# Fitting a minibinder to the CI repressor

The surface this minibinder covers is a patch of helices and loops on the CI repressor from Acetobacteraceae. It mixes positively charged arginines and lysines with small residues, a histidine and a leucine. The binder, 81 residues long, lies against it with its second and third helices. All structures and binding effects described here are computed, and none has been measured.

Target sequence: MEPSELRKRVGGCKKLAEGIGLRSHSAVLKWKRIPDKHIVAIESAFGIPREELRPDLYERKSEAA

Starting binder sequence: SNEERREVRRLKRRLRRLKKQLKRKIRRMLAAAGGNPSPADAAMIADMREDVSVADYLIAGSTDVEDLAELVSFAQEHINN

The two are predicted to dock like this:
Amino acid sequence: MEPSELRKRVGGCKKLAEGIGLRSHSAVLKWKRIPDKHIVAIESAFGIPREELRPDLYERKSEAA
Amino acid sequence: SNEERREVRRLKRRLRRLKKQLKRKIRRMLAAAGGNPSPADAAMIADMREDVSVADYLIAGSTDVEDLAELVSFAQEHINN
Repeated sequence: MEPSELRKRVGGCKKLAEGIGLRSHSAVLKWKRIPDKHIVAIESAFGIPREELRPDLYERKSEAA
Repeated sequence: SNEERREVRRLKRRLRRLKKQLKRKIRRMLAAAGGNPSPADAAMIADMREDVSVADYLIAGSTDVEDLAELVSFAQEHINN
């Protein structure tokens, strides 16, 4: 998932930053990739599975393509 | 769309002006503190420096109206206090 898609899904930079406890709201606008260290917090706050956020880091457990 | 491209250009022009205002406010705050700001002022300066960095990034490469508008809002808020 691209960072811009994440921001749109959760309702903007402010909501994303507040939901995961980031002080700087504007910093998320520079993410080239959703940072590894925020994956668990994003999944917990917004209910988006880590496999969807970073499929390059997490294997899908329920499906073989 | 032509309307969306016009809005992107308009927002980028506003961001360039806000960037200048942010840099000016940072310089004034540092000068007033003799280069040694309080922890609260140092945090505000750090937030404004981040806004400047994000502005450069978005001006160079973004066509996303929502991202541009969000940064305009954050930068204006920091300039206003």

Each variant is made from the running best and compared with it, beginning with the starting design.

## The middle of helix 2 and the acidic contacts

Binder Val54, on helix 2, rests against the target's Ser26, Leu29 and Lys30. Is V54W a predicted upgrade over the running best for binding?

Result: No, it is predicted to be a downgrade, and the starting design stays. The variant cannot be placed reliably on the target, so its contacts are unknown. Tryptophan's double ring is probably too bulky for the space that valine occupies.

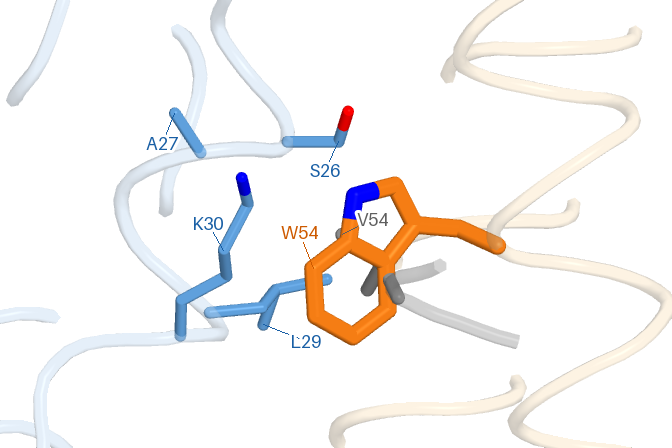
V54W near target Ser26, Ala27, Leu29 and Lys30, with the old side chain in gray, the new one in orange and the target's residues in blue. Only one of the repeated predictions is pictured each time, with dashes for its possible hydrogen bonds; the text counts only contacts that most of the models share.

One helical turn away, binder Glu50 touches target Ala27 and forms a salt bridge, a pairing of opposite charges, with target Lys30. What does E50Q do to binding?

Result: Nothing notable; predicted binding holds steady, and the mutation is not kept. Gln50 still touches Ala27 but loses the salt bridge. Glutamine is a neutral near-copy of glutamate, so the starting design seems able to spare this charge.

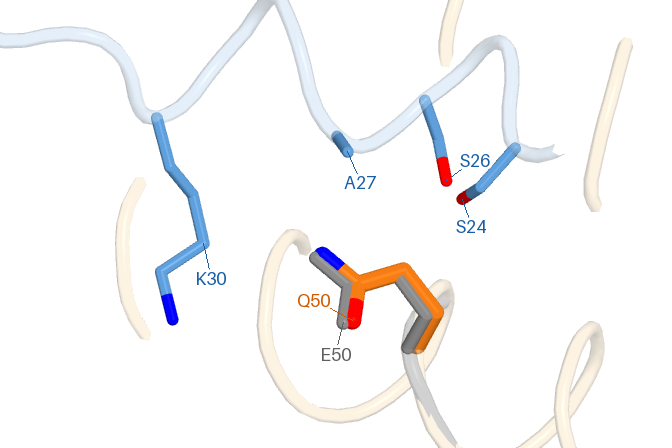
E50Q beside target Ser24, Ser26, Ala27 and Lys30.

On helix 3, binder Asp67 makes a salt bridge with target Arg7 and leans on target Leu29. Would D67F count as an affinity-maturing change?

Result: No, it erodes predicted affinity, and Asp67 stays. No dependable model of the complex emerges. Phenylalanine might suit a neighboring leucine, but it cannot balance the charge of Arg7 and needs more room, and either could account for the loss.

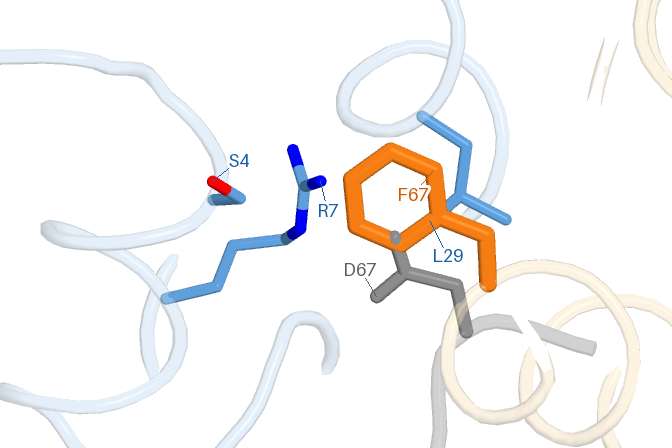
D67F with target Ser4, Arg7 and Leu29.

Next to binder Glu50, with its contacts to target Ala27 and Lys30, binder Asp51 hydrogen-bonds to target Ser26. What does E50Y/D51Q do to the binder's affinity for the target?

Result: It lowers the computed affinity and leaves the binding arrangement uncertain, so both mutations are dropped. The tyrosine may crowd the interface, or the longer glutamine may miss Ser26, but this variant cannot separate the two effects.

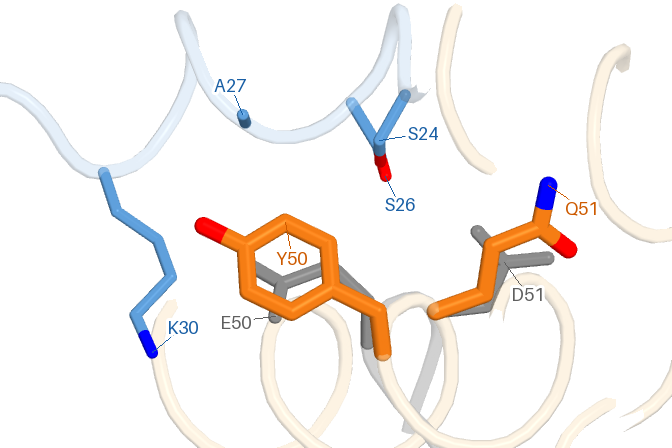
E50Y/D51Q facing target Ser24, Ser26, Ala27 and Lys30.

## Across the two binding helices

Binder Met44, on helix 2, has no lasting contact with the target. Binder Glu70, on helix 3, lies against target Cys13 and hydrogen-bonds to its backbone. What is the expected binding outcome of M44F/E70Q?

Result: Binding is predicted to improve, and this variant becomes the running best. Phe44 only grazes target Arg23, while binder Asp47, that arginine's salt-bridge partner from the start, now also packs against it. Gln70 stays on Cys13, here without the hydrogen bond. A snugger fit around Arg23 may help, as may a neutral side chain beside Cys13, and neither mutation can take the credit alone.

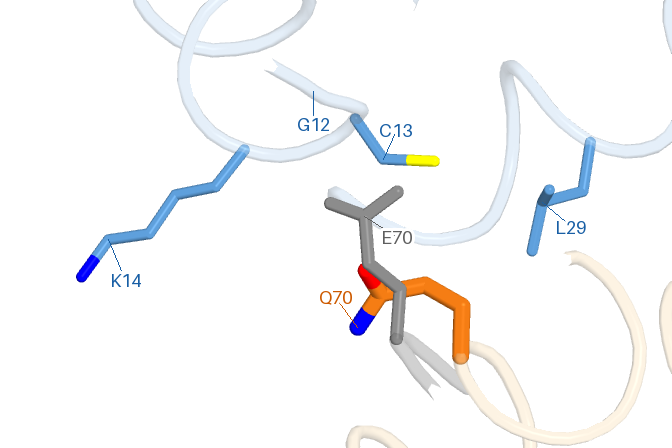
E70Q among target Gly12, Cys13, Lys14 and Leu29.

In this running best, binder Val54 still meets target Ser26, Leu29 and Lys30, and binder Phe74, on helix 3, covers target Cys13, His25 and Ser26. Is V54A/F74Y a predicted upgrade for binding?

Result: No, it is a predicted downgrade, with no trustworthy placement on the target, and it is set aside. One mutation trims a side chain and the other adds a polar hydroxyl to a ring. This pair by itself does not show which is responsible.

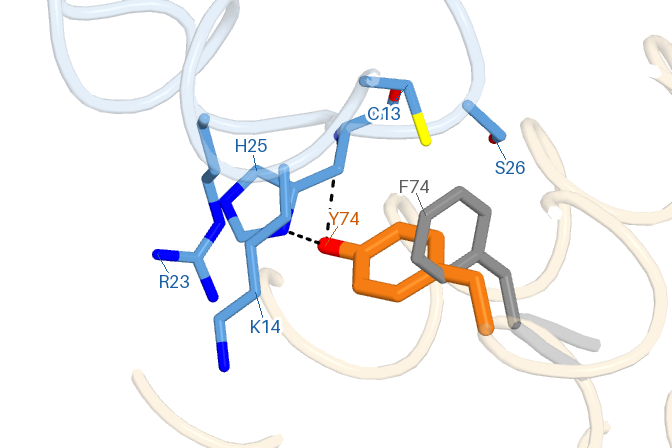
F74Y near target Cys13, Lys14, Arg23, His25 and Ser26.

## Around the rim of the interface

Binder Ala55 follows Val54 on helix 2 but makes no consistent contact with the target. What does A55I do to binding?

Result: Modelled binding holds steady, and Ala55 stays. Isoleucine finds no partner on the target either. Consecutive residues in a helix point about a hundred degrees apart, which is probably why a neighbor of a central contact can grow with so little effect.

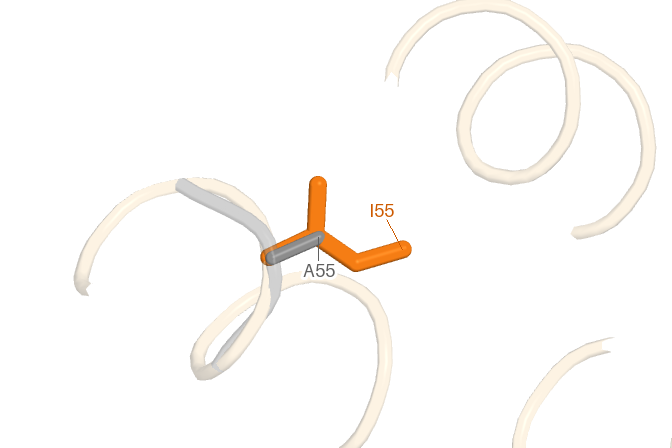
A55I, with no target residue near enough to be drawn.

Binder His78 sits near the end of helix 3, also without a regular partner on the target. Would H78N be considered an affinity-maturing change?

Result: No, predicted affinity stays flat, and the running best is unchanged. Asn78 does not engage the target, so this likely just trades one polar surface residue for another.

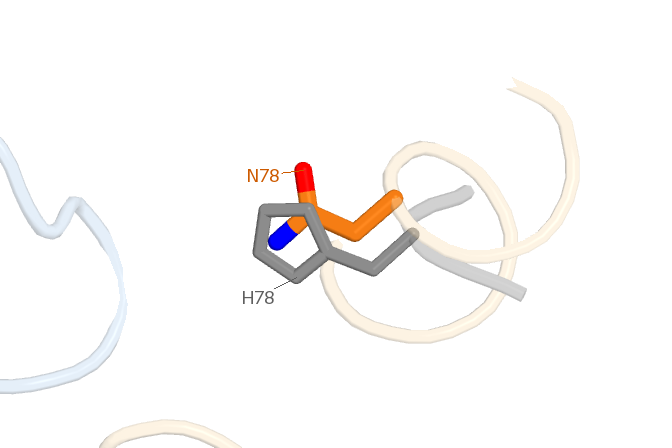
H78N, with no target residue within drawing range.

Binder Ala40, near the start of helix 2, likewise has no stable target contact. What does A40Y do to the binder's affinity?

Result: Nothing meaningful; computed affinity holds steady, and the mutation is not carried forward. Even tyrosine's long side chain establishes no contact. Extra bulk seems to offer little where it has nothing to rest against.

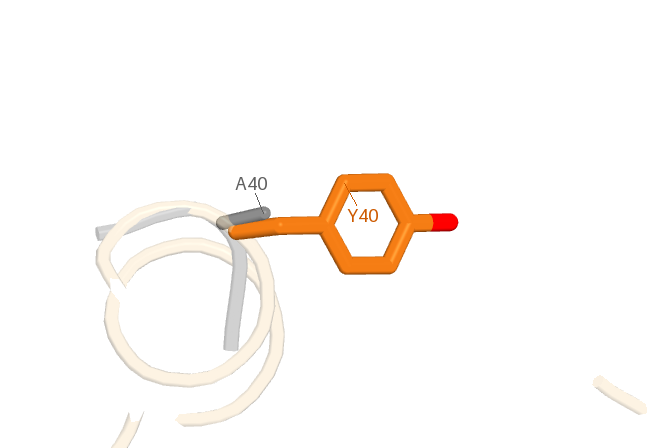
A40Y, with no target residue close enough to appear.

## The contacts around target Ser26

Back in the center, binder Val54 is framed by target Ser26, Leu29 and Lys30. What is the expected binding outcome of V54K?

Result: Predicted binding is greatly diminished, and the variant is discarded. Its position on the target is unresolved, but chemistry suggests a reason. Lysine brings a long, positively charged side chain into a tight spot next to the target's own positive Lys30.

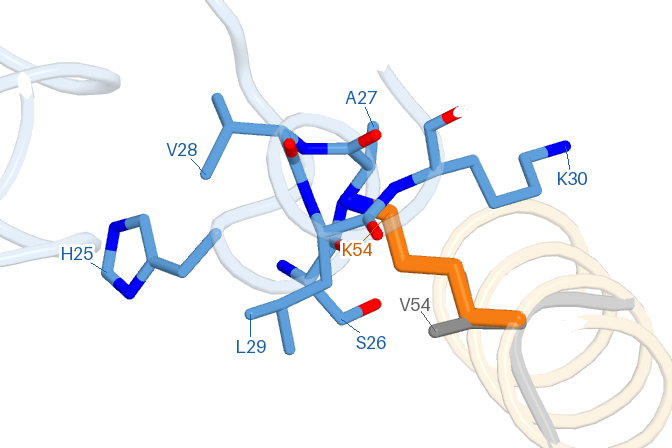
V54K laid onto the earlier design's pose, with target His25, Ser26, Ala27, Val28, Leu29 and Lys30.

The same binder valine, touching the same target residues, can also be changed to alanine with no other mutation. Is V54A a predicted upgrade over the running best?

Result: Yes, it is a predicted upgrade, and the running best now carries M44F/V54A/E70Q. Ala54 itself touches only target Lys30, but its neighbors gain contacts: binder Ser53 packs against Lys30, and binder Tyr57 and Leu58 reach target Leu29. A small side chain probably lets helix 2 settle closer, which also fits the losses with tryptophan and lysine. Because V54A/F74Y differs from this variant only at position 74, the tyrosine now appears to be the liability in that pair.

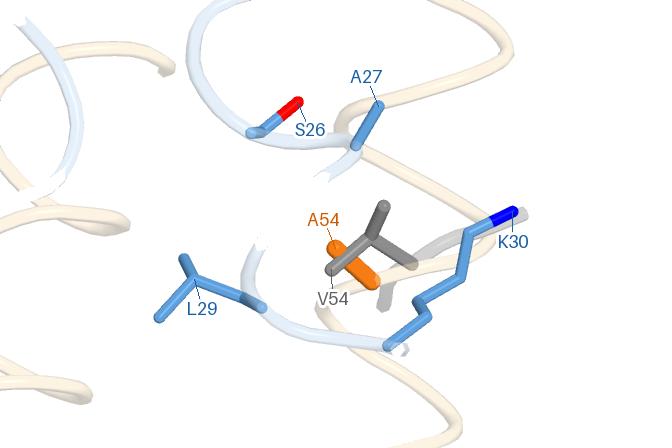
V54A opposite target Ser26, Ala27, Leu29 and Lys30.

Binder Phe74 still spans target Cys13, His25 and Ser26. What does F74H do to binding?

Result: It sharply weakens predicted binding, so Phe74 stays. His74 keeps only the contact with His25. Binder Gln70 picks up target Gly12, but the packing of binder Asp47 on target Arg23 and of binder Tyr57 on target Leu29 is lost. Histidine and tyrosine both add polar groups, which suggests that this spot prefers a purely hydrophobic side chain.

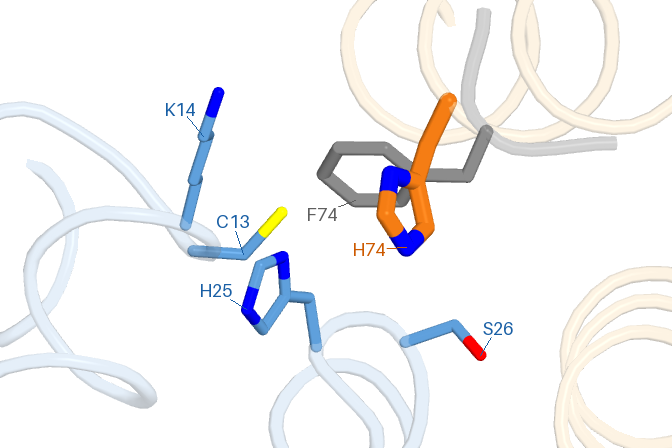
F74H beside target Cys13, Lys14, His25 and Ser26.

## The charged edges and the region around target Leu29

At one edge, binder Ala43 touches target Arg23. At another, binder Asp64, in the loop between the binding helices, forms a salt bridge with target Lys8. Would A43D/D64Q count as an affinity-maturing change?

Result: No, it erodes modelled affinity and is not kept. Asp43 touches Arg23 without forming a salt bridge, and Gln64 loses hold of Lys8. The likely reading is that one charge pair is given up and none is gained, though neither mutation is tested alone.

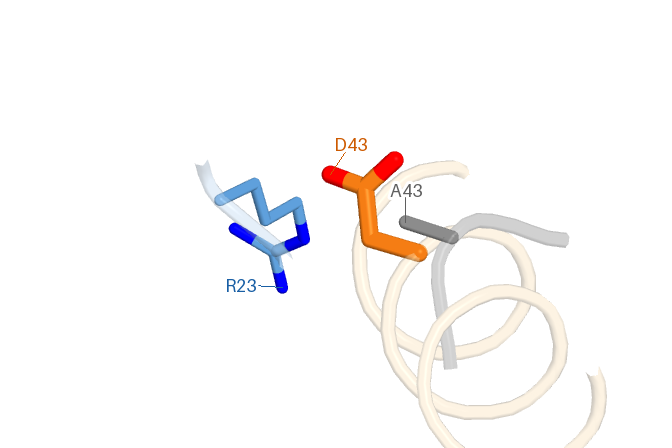
A43D next to target Arg23.

Binder Glu50 now lies against target Ser24 and Ala27 while pairing with Lys30, and binder Leu58 rests on target Leu29. What does E50Q/L58I do to the binder's affinity?

Result: It lowers predicted affinity a great deal, and the running best stands. The calculation settles on no clear complex. Glutamine removes a charge, and isoleucine branches closer to the backbone than leucine, which may spoil the fit against Leu29. Both could contribute.

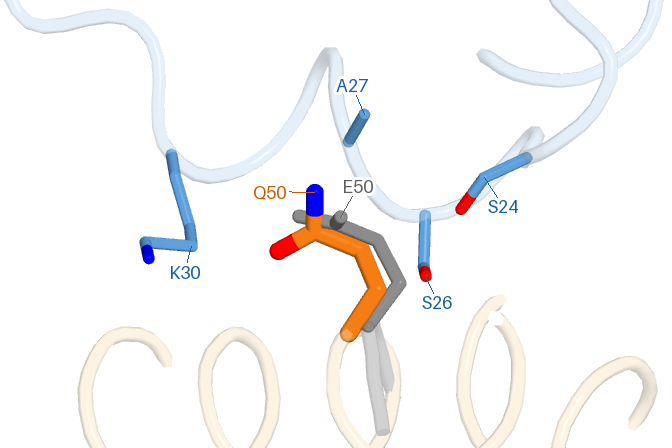
E50Q, from the E50Q/L58I variant, with target Ser24, Ser26, Ala27 and Lys30.

Binder Tyr57 stretches over target Leu29, Lys30 and Lys32, while binder Leu71 meets Leu29 from helix 3. What is the expected binding outcome of Y57V/L71K?

Result: Binding is predicted to be much weaker, with no reliable bound structure, and neither mutation is kept. Valine lacks tyrosine's reach, and lysine puts a charge against a hydrophobic residue. Together they plausibly break up the cover over Leu29, in unknown shares.

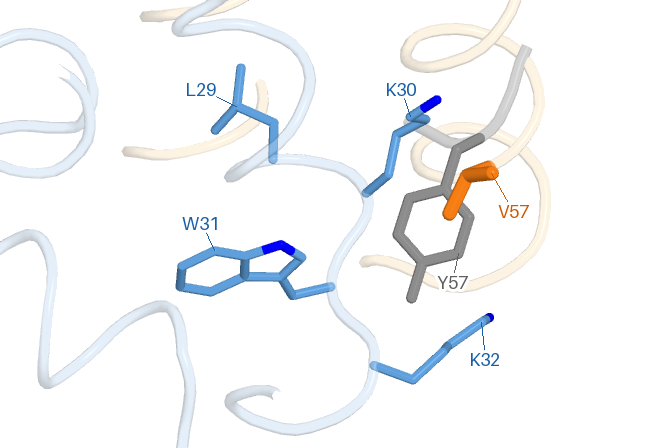
Y57V near target Leu29, Lys30, Trp31 and Lys32.

## Along target Ser24 to Ala27

Binder Asp51 holds its hydrogen bond to target Ser26. Is D51I a predicted upgrade for binding?

Result: No, it is predicted to be a severe downgrade, and Asp51 stays. The variant cannot be positioned with confidence. Isoleucine's side chain cannot hydrogen-bond, so it probably leaves the serine without a partner. The loss with E50Y/D51Q is also consistent with a need for aspartate's particular length or charge.

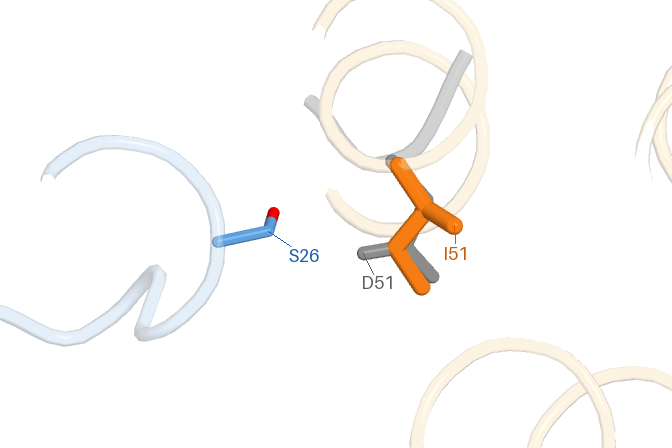
D51I facing target Ser26.

Binder Glu50 still contacts target Ser24 and Ala27 and makes its salt bridge with Lys30. What does E50Q alone do to binding in this running best?

Result: It weakens predicted binding, so Glu50 is retained. Gln50 preserves the packing on Ser24 and Ala27 but loses the salt bridge. The same mutation is neutral in the starting design, so the charge pair may matter more once the interface has shifted, though the contacts do not show why. The drop is smaller than with E50Q/L58I, which implies that L58I adds a cost of its own.

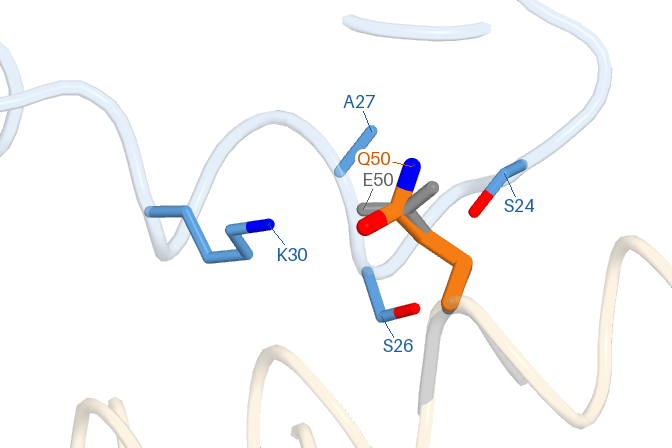
E50Q alongside target Ser24, Ser26, Ala27 and Lys30.

On helix 3, the ring of binder Phe74 lies over target Cys13, His25 and Ser26. Would F74I be considered an affinity-maturing change?

Result: Yes, it is predicted to mature affinity, and it becomes the running best. Ile74 touches His25 and Ser26 but no longer Cys13, so the contacts alone do not explain the gain. Set beside tyrosine and histidine, the result suggests that a nonpolar side chain matters more here than an aromatic ring, and that a compact one may fit more comfortably.

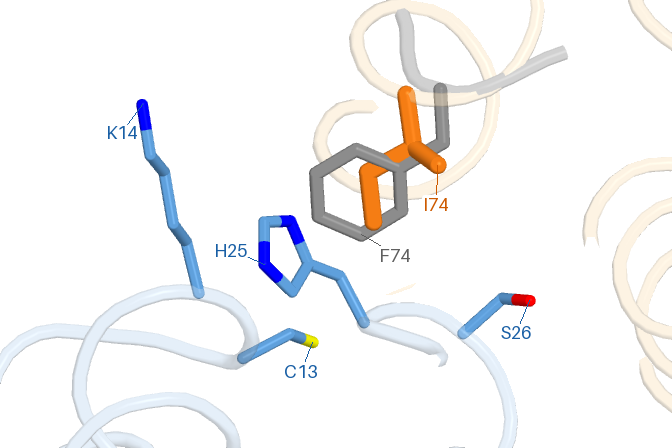
F74I with target Cys13, Lys14, His25 and Ser26.

## The whole interface

The overall best design carries M44F/V54A/E70Q/F74I. It is predicted to bind far better than the starting design, and its interface is modelled with moderate confidence.

Final binder sequence: SNEERREVRRLKRRLRRLKKQLKRKIRRMLAAAGGNPSPADAAFIADMREDVSAADYLIAGSTDVEDLAQLVSIAQEHINN

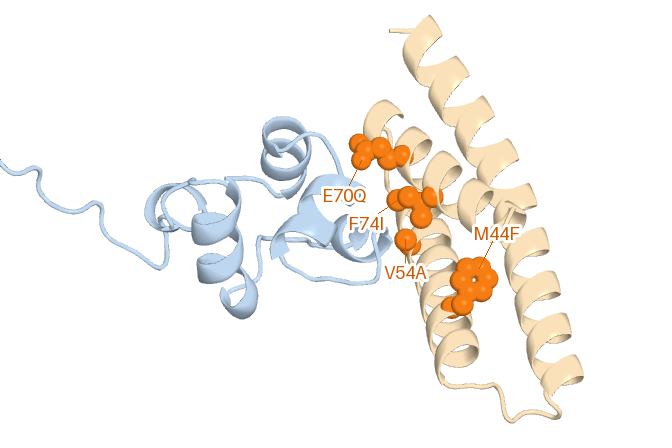
The whole final complex, with the target in pale blue, the binder in pale orange and the side chains that differ from the start as orange spheres.

The predictions favor a binder with a small residue at its center and hydrophobic packing around it. Binder Ala54 sits against target Ser26 and Lys30, binder Leu58 and Leu71 cover target Leu29, and binder Tyr57 lies on Lys30. At binder position 74, over target His25 and Ser26, nonpolar isoleucine fares best of the residues tried.

Around that core, the predictions favor acidic side chains facing the target's positive ones: binder Asp47 with Arg23, Glu50 with Lys30 and Asp67 with Arg7. Hydrogen bonds run from binder Asp51 to target Ser26 and from binder Ser53 to target Lys30, and in the final model binder Gln70 also bonds to the backbone of target Cys13. The roles of Asp47 and Ser53 rest on modelled contacts alone, and Phe44 and Gln70 are supported only as a pair.

The predictions disfavor bulk or positive charge at binder position 54, polar rings at 74, hydrophobic replacements for Asp51 or Asp67, and changes that disturb the cover over target Leu29. Mutations at binder positions 40, 55 and 78 offer little. They also favor keeping the charge on Glu50, whose value shows only after other mutations are in place, so a change that looks harmless in one design is worth checking again in the next.